# Nanobody design against a DUF7344 domain-containing protein

The target was a DUF7344 domain-containing protein from unclassified Halobacteriales.

Target sequence: MSTSSSPAERTGTADLTTDERHRLLSNDRRRATLAVLGDRTAPVKLADLAAAVANRMTDADAADEELVDRMKASLHHAHLPKMDSLGVVEYEPGTCRVESYRPVPDAAVI

Starting nanobody, numbered sequentially along the chain: QVQLVESGGGLVQVGGSLRLSCVVSGSIDDNYAIGWYRQAPGKRREMVADIFNDGVTFYAGSVKGRFTISRDNAKKTSYLQMNNVKPEDTGVYYCRLDSWGDYWGQGTQVTVSS

Folding the sequences together gives this model.
């Protein structure tokens, strides 16, 4: 039967080439973003996403405001738009919200 | 293929100044930050400063007021002006292009001596 089974409403697994998947997963901020989104129910505000991603990536007990603000800028400008263009997330830059996300297939295997 | 080449590292006396440069070659995405990180022996690599293509900057608290990041988009170059340097500024300084590709330079050594 089907090769994938999505738990999300109308979202399925992301349909990525091997190269696209490799590039997507090569960046620690994008990997952390996918992990945070997997633990959350869409929609997710950029501010909340950035705080959670920053917290996962810091050695301290919690990320400070400067680190969170920088993560917001990085996700908004560099990462979420490209993840959207690949179909991994649905990012609305006008409202700064991730409206949905699709699981990345075989991330644990590779 | 994107490449980053750092230059300008070396010895500098406490209280002195040093200017690092990072030249980016190749095609890059529209939205990105170019930044500087540093690593002292036995420590984790830490952010020093970032500058986005729209001019927004971020600084680590330990360098704010002493270091200035700038960029020349026409030359695809970032500069880190290090003023009033301290012994704790010693380390390898890396240029990073925070884009979809996420690229790093090879590093340039900065050593602060008395």
């Amino acid at each position: 039967m089907s090769t994938s089974s999505s738990p999300a409403e109308r979202t399925g697994t992301a349909d990525l080439t091997t190269d696209e998947r490799h590039r997507l997963l090569s960046n620690d901020r994008r990997r952390a973003t996918l992990a945070v989104l997997g633990d959350r129910t869409a929609p997710v505000k950029l501010a909340d996403l950035a705080a959670a991603v920053a917290n996962r990536m810091t050695d301290a007990d919690a990320a400070d405001e400067e680190l969170v603000d920088r993560m917001k800028a990085s996700l908004h400008h560099a990462h979420l738009p490209k993840m959207d263009s690949l179909g991994v997330v649905e990012y609305e830059p006008g409202t700064c919200r991730v409206e949905s996300y699709r699981p990345v297939p075989d991330a644990a295997v590779i | 293929q994107v490449q980053l080449v750092e230059s300008g590292g070396g010895l500098v006396q406490v209280g002195g100044s040093l200017r690092l440069s990072c030249v980016v070659s190749g095609s890059i995405d529209d939205n990105y930050a170019i930044g500087w990180y540093r690593q002292a022996p036995g420590k984790r690599r830490e952010m020093v400063a970032d500058i986005f293509n729209d001019g927004v900057t971020f600084y680590a608290g330990s360098v704010k007021g002493r270091f200035t990041i700038s960029r020349d988009n026409a030359k695809k170059t970032s500069y880190l002006q290090m003023n009033n340097v301290k012994p704790e500024d010693t380390g390898v300084y890396y240029c990073r292009l925070d884009s979809w590709g996420d690229y790093w330079g090879q590093g340039t050594q900065v050593t602060v001596s008395s």

All structures and effects on binding described here were computed predictions, not measurements.

## 1. D30S

Asp30, in the binder's CDR1, had no stable contact with the target. Introduced into the binder, D30S left the predicted affinity about the same. Ser30 made no lasting contact either, so the charge here probably mattered little. The starting design remained the template for the next candidate.

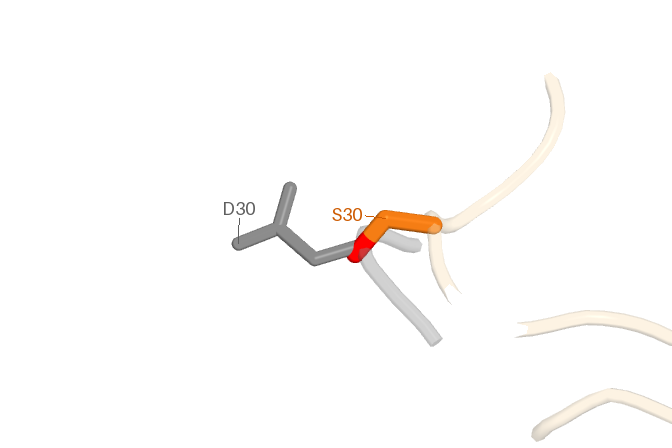
D30S, with no target residue near enough to draw; close-ups show the old side chain in gray, the new in orange and target residues in blue. In every panel, a dashed line is a polar contact in that particular model; the text goes by what most predictions agree on, which may be fewer bonds.

## 2. A33G and V56T

Neither Ala33 in the binder's CDR1 nor Val56 in CDR2 touched the target consistently. Owing to A33G and V56T together, the modelled complex strengthened. The new residues made no lasting contact either, and binder Asn31 stopped resting against target His77, so the contacts did not explain the gain. This candidate became the template, with neither replacement credited alone.

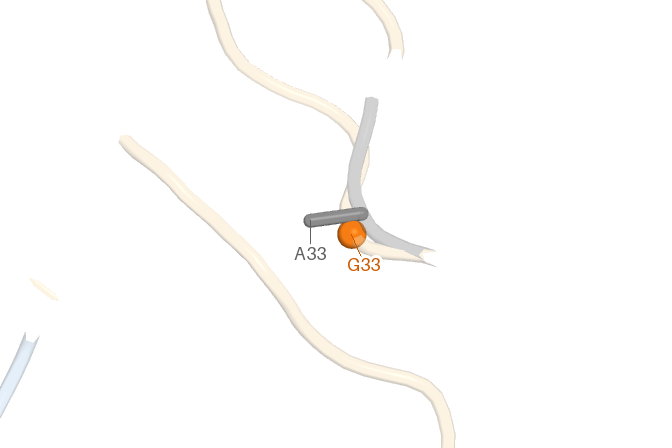
A33G, with no target residue near enough to draw.

## 3. D54E

The template's Asp54, in CDR2, lay against target His77 and hydrogen-bonded to it. As for the effect of D54E, it was predicted to hurt binding. Glu54 kept both interactions, leaving no obvious cause, although its longer, more flexible side chain may have been harder to hold in place. Asp54 stayed.

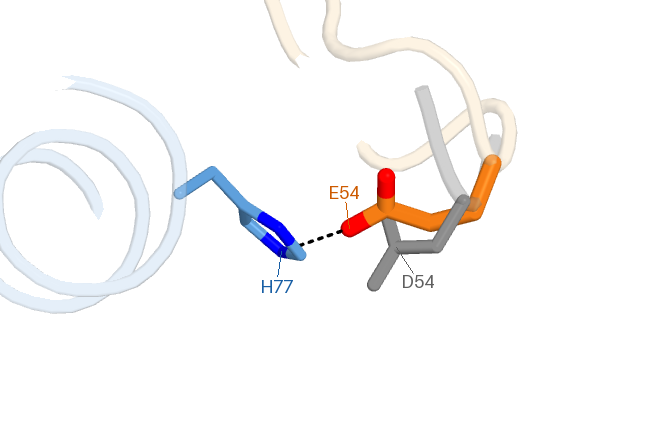
D54E beside target His77.

## 4. D50E and D54N

In the binder's CDR2, Asp50 formed a salt bridge with target Arg70, while Asp54 engaged target His77. Upon D50E and D54N, the complex was predicted to form far less readily. The candidate could not be placed reliably on the target. Lengthening one acid may have misaligned its salt bridge, and neutralizing the other may have added to the damage, but the effects could not be separated. Both were discarded.

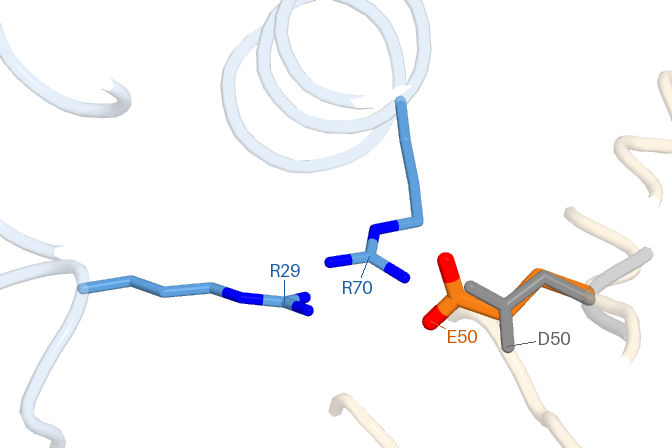
D50E with target Arg29 and Arg70.

## 5. D29Y and Y59L

Binder Asp29, in CDR1, made a salt bridge with target Lys82, and Tyr59, in CDR2, only grazed target Glu66. With D29Y and Y59L, predicted affinity fell far below the template's. Tyr29 found no stable partner, while Leu59 still grazed Glu66. The lost charge pair was the likelier cause, though neither replacement was tested alone. The template was kept.

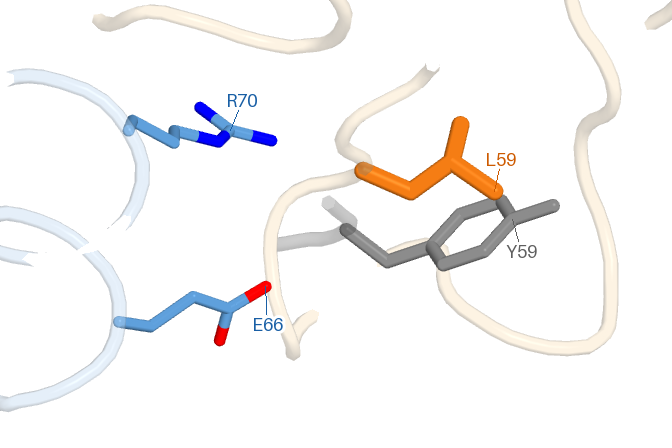
Y59L with target Glu66 and Arg70.

## 6. F58W and S99W

The binder's Phe58, in CDR2, rested on a helical patch formed by target Asp69, Arg70 and Ala73. Ser99, in CDR3, brushed target Asn27, Arg30, Ala78 and His79. Following F58W and S99W, the binder was expected to bind far more weakly. No dependable binding arrangement emerged. Tryptophan may have been too bulky at either site or both, and the pair was dropped.

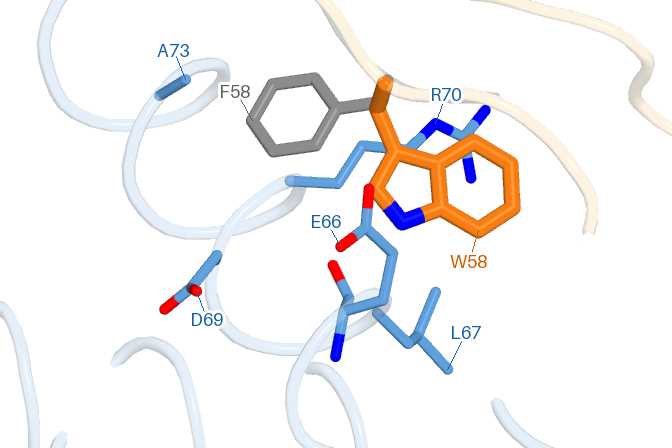
F58W, laid onto the template's pose, with target Glu66, Leu67, Asp69, Arg70 and Ala73.

## 7. N31Q and W100Q

Binder Asn31, in CDR1, lightly touched target His77 and Ala78. Trp100, in CDR3, nestled among target Leu24, Arg30, Lys82, Met83 and Leu86, and its backbone hydrogen-bonded to Arg30. Introduced together, N31Q and W100Q severely compromised the predicted affinity. The candidate's position on the target became uncertain. Glutamine probably could not replace the broad indole ring against these largely nonpolar surfaces, although N31Q may have contributed. Neither was kept.

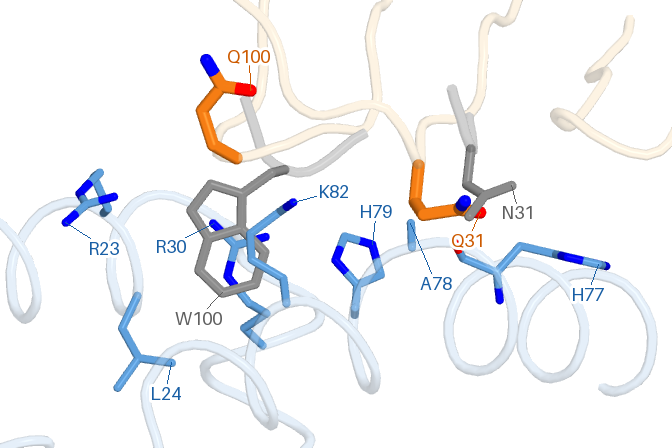
W100Q and N31Q with target Arg23, Leu24, Arg30, His77, Ala78, His79 and Lys82.

## 8. F58A and S99N

Binder Phe58 covered target Asp69, Arg70 and Ala73, while Ser99 sat at the edge of contact with target Asn27, Arg30, Ala78 and His79. Owing to F58A and S99N, the modelled complex weakened greatly. No trustworthy pose was found. Alanine may have left the helical patch uncovered, and asparagine may have crowded CDR3. The template stood.

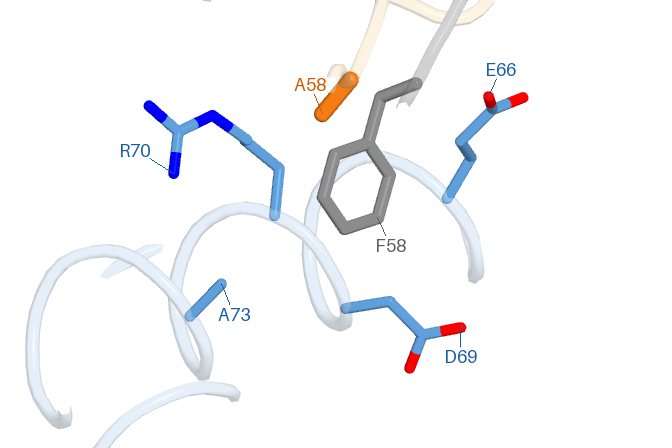
F58A with target Glu66, Asp69, Arg70 and Ala73.

## 9. D98Y

Asp98, in the binder's CDR3, formed a salt bridge with target Arg29 and hydrogen bonds to target Ser74 and His79. D98Y, for its part, was predicted to hurt binding badly. Tyr98 lost these interactions and hydrogen-bonded to target Arg70 instead. A large neutral ring apparently could not stand in for a compact carboxylate at this polar site, so Asp98 stayed.

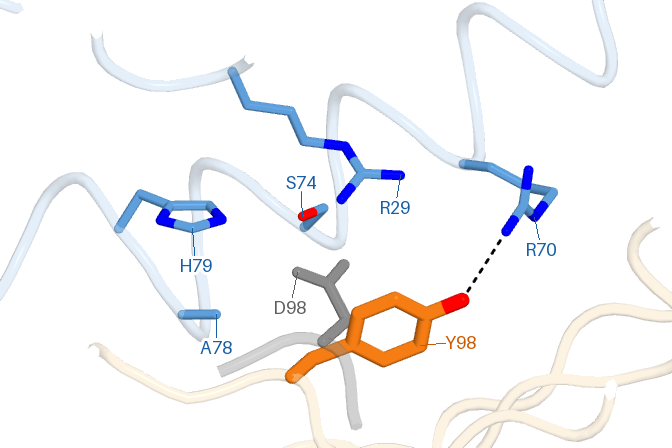
D98Y with target Arg29, Arg70, Ser74, Ala78 and His79.

## 10. D50G

Binder Asp50 paired with the positive charge of target Arg70. Upon D50G, the complex was predicted to form far less readily. The binder no longer had a well-defined placement. Glycine offered Arg70 no side chain to pair with and may also have loosened the binder locally. Together with candidate 4, this suggested that both the charge and the reach of aspartate mattered. Asp50 was retained.

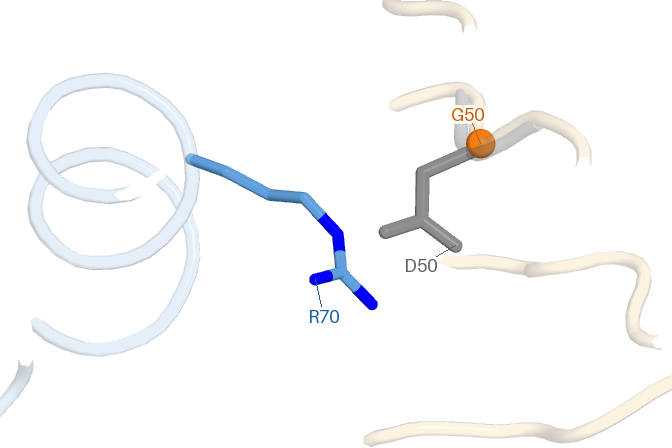
D50G, laid onto the template's pose, with target Arg70.

## 11. D98S

Binder Asp98 linked target Arg29, Ser74 and His79. With D98S, predicted affinity was diminished relative to the template. Ser98 only skimmed Arg29 and His79, and the interface rearranged. Binder Asp102 took up a salt bridge with Arg29, and the Asn31 backbone bonded to target Lys82. Binder Trp100 traded target Leu24 and Met83 for Arg23, while framework Tyr37 lost its hydrogen bond to target Arg70.

Both replacements of Asp98 removed the charge, which probably explained the losses. The milder drop with serine may have reflected its smaller size or the help from Asp102. The template was unchanged.

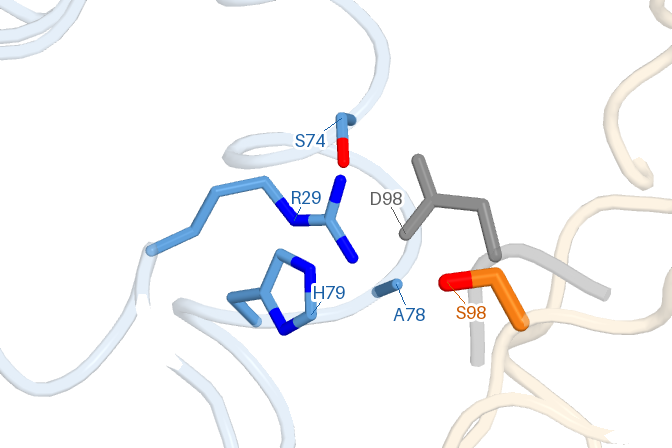
D98S with target Arg29, Ser74, Ala78 and His79.

## 12. D102T

In the template, CDR3 residue Asp102 had no persistent contact with the target. Following D102T, the binder was expected to bind far more strongly. Thr102 hydrogen-bonded to Asn27, in a target loop, and so did binder Asp98 and the Ser99 backbone. The binder's Asn31 backbone also bonded to target Lys82, although Trp100 lost touch with target Met83. A small neutral hydroxyl side chain seemed to let CDR3 settle around Asn27. This candidate became the template.

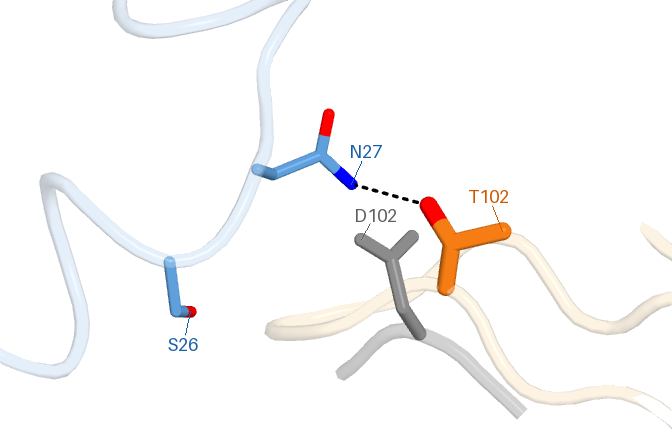
D102T with target Ser26 and Asn27.

## 13. R96T

The binder's Arg96, in CDR3, lay close to the like charges of target Arg29 and Arg70. Introduced into the binder, R96T severely compromised the predicted affinity. No reliable pose remained, which the contacts did not explain, since removing a repulsion would ordinarily help. Arg96 may have supported the shape of CDR3 or positioned the binder's own acidic side chains. It was kept.

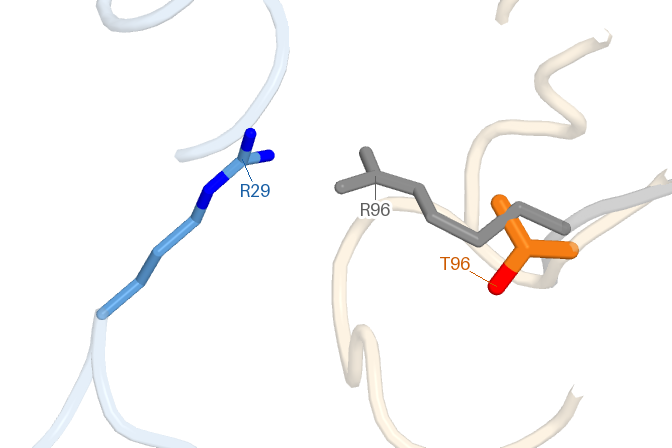
R96T, laid onto the template's pose, with target Arg29.

## 14. N31D and S99G

Binder Asn31 hydrogen-bonded to target Lys82, and Ser99 to target Asn27 and Arg30, both through their backbones. With N31D and S99G in place, the modelled complex stayed about as stable as before. Asp31 and Gly99 preserved those bonds, probably because they did not depend on the side chains. Larger residues at these positions had appeared only in poorly ranked pairs, so size might still have mattered. The template did not change.

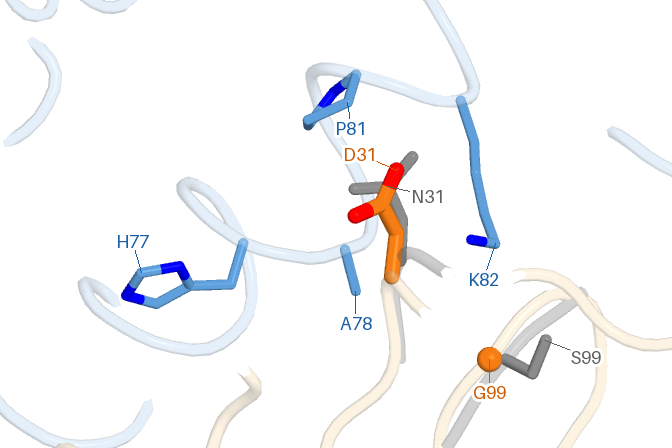
S99G and N31D with target His77, Ala78, Pro81 and Lys82.

## 15. F58V

The ring of binder Phe58 spanned target Asp69, Arg70 and Ala73. Taken on its own, F58V was predicted to hurt binding badly. Val58 reached only Arg70. The binder's Gly61 backbone gained a bond to target Glu66, but binder Tyr37 and Asp98 lost their hydrogen bonds to target Arg70 and Ser74, respectively, and Asp54 no longer lay against target His77. Valine probably covered too little of the helix to hold the binder's orientation. Phe58 stayed.

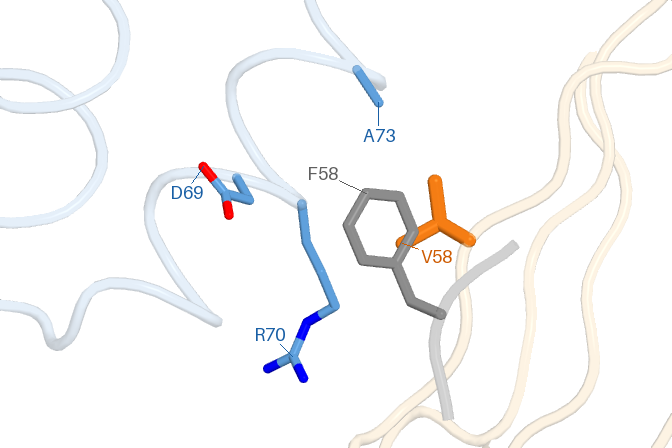
F58V with target Asp69, Arg70 and Ala73.

## 16. F58W

Binder Phe58 again started out against target Asp69, Arg70 and Ala73. Upon F58W, the complex was predicted to form far less readily. Trp58 lay against target Glu66 and Arg70 instead. Binder Thr56 displaced Asp54 as the residue resting on target His77, and the Gly61 backbone bonded to Glu66, while binder Asp98 lost its hydrogen bonds to target Ser74 and His79. With smaller and larger residues both faring poorly, the patch appeared to fit phenylalanine closely. The template was kept.

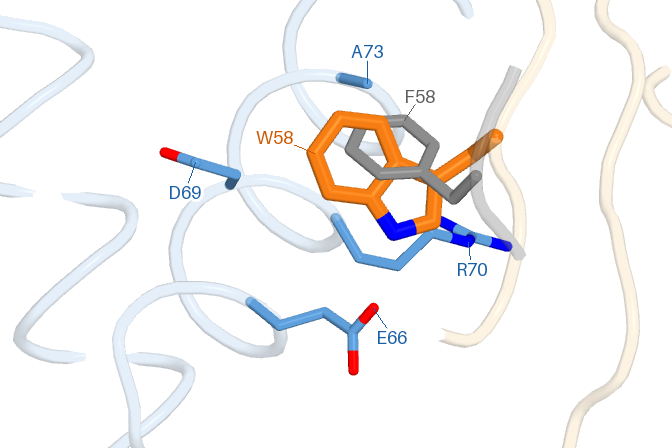
F58W with target Glu66, Asp69, Arg70 and Ala73.

## Final design and what the predictions favored

The best design was candidate 12, carrying A33G, V56T and D102T. Its interface was modelled with confidence, and its predicted binding was far better than the starting design's.

Final sequence: QVQLVESGGGLVQVGGSLRLSCVVSGSIDDNYGIGWYRQAPGKRREMVADIFNDGTTFYAGSVKGRFTISRDNAKKTSYLQMNNVKPEDTGVYYCRLDSWGTYWGQGTQVTVSS

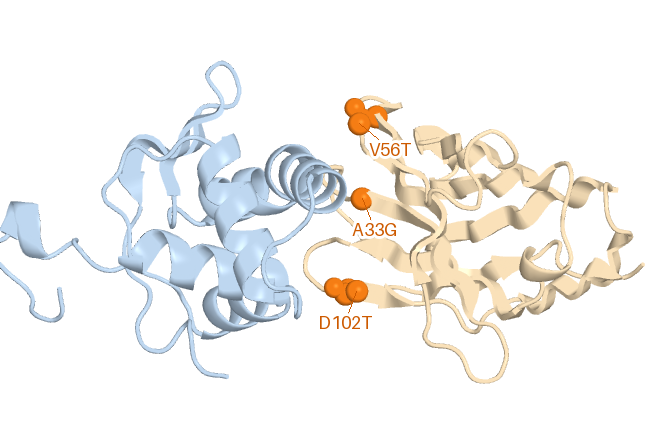
The final complex, with the target in pale blue, the binder in pale orange and side chains that differ from the start as orange spheres.

The predictions favored short acidic side chains facing this mostly helical, basic surface. The clearest cases were binder Asp50 against target Arg70 and Asp98 against target Arg29, Ser74 and His79. Binder Asp54 suited target His77 better than glutamate did, and Asp29 probably helped at target Lys82.

Two aromatic residues appeared to anchor the binder: Phe58 over target Asp69, Arg70 and Ala73, and Trp100 among target Arg23, Arg30, Lys82 and Leu86, though Trp100 was replaced only in a pair. Near target Asn27, neutral Thr102 was strongly preferred to aspartate. Binder position 30 tolerated serine, and positions 31 and 99 accepted aspartate and glycine together.

The predictions argued against removing or lengthening the interface aspartates, resizing Phe58, and stripping out Arg96 merely because it sat near the target's arginines.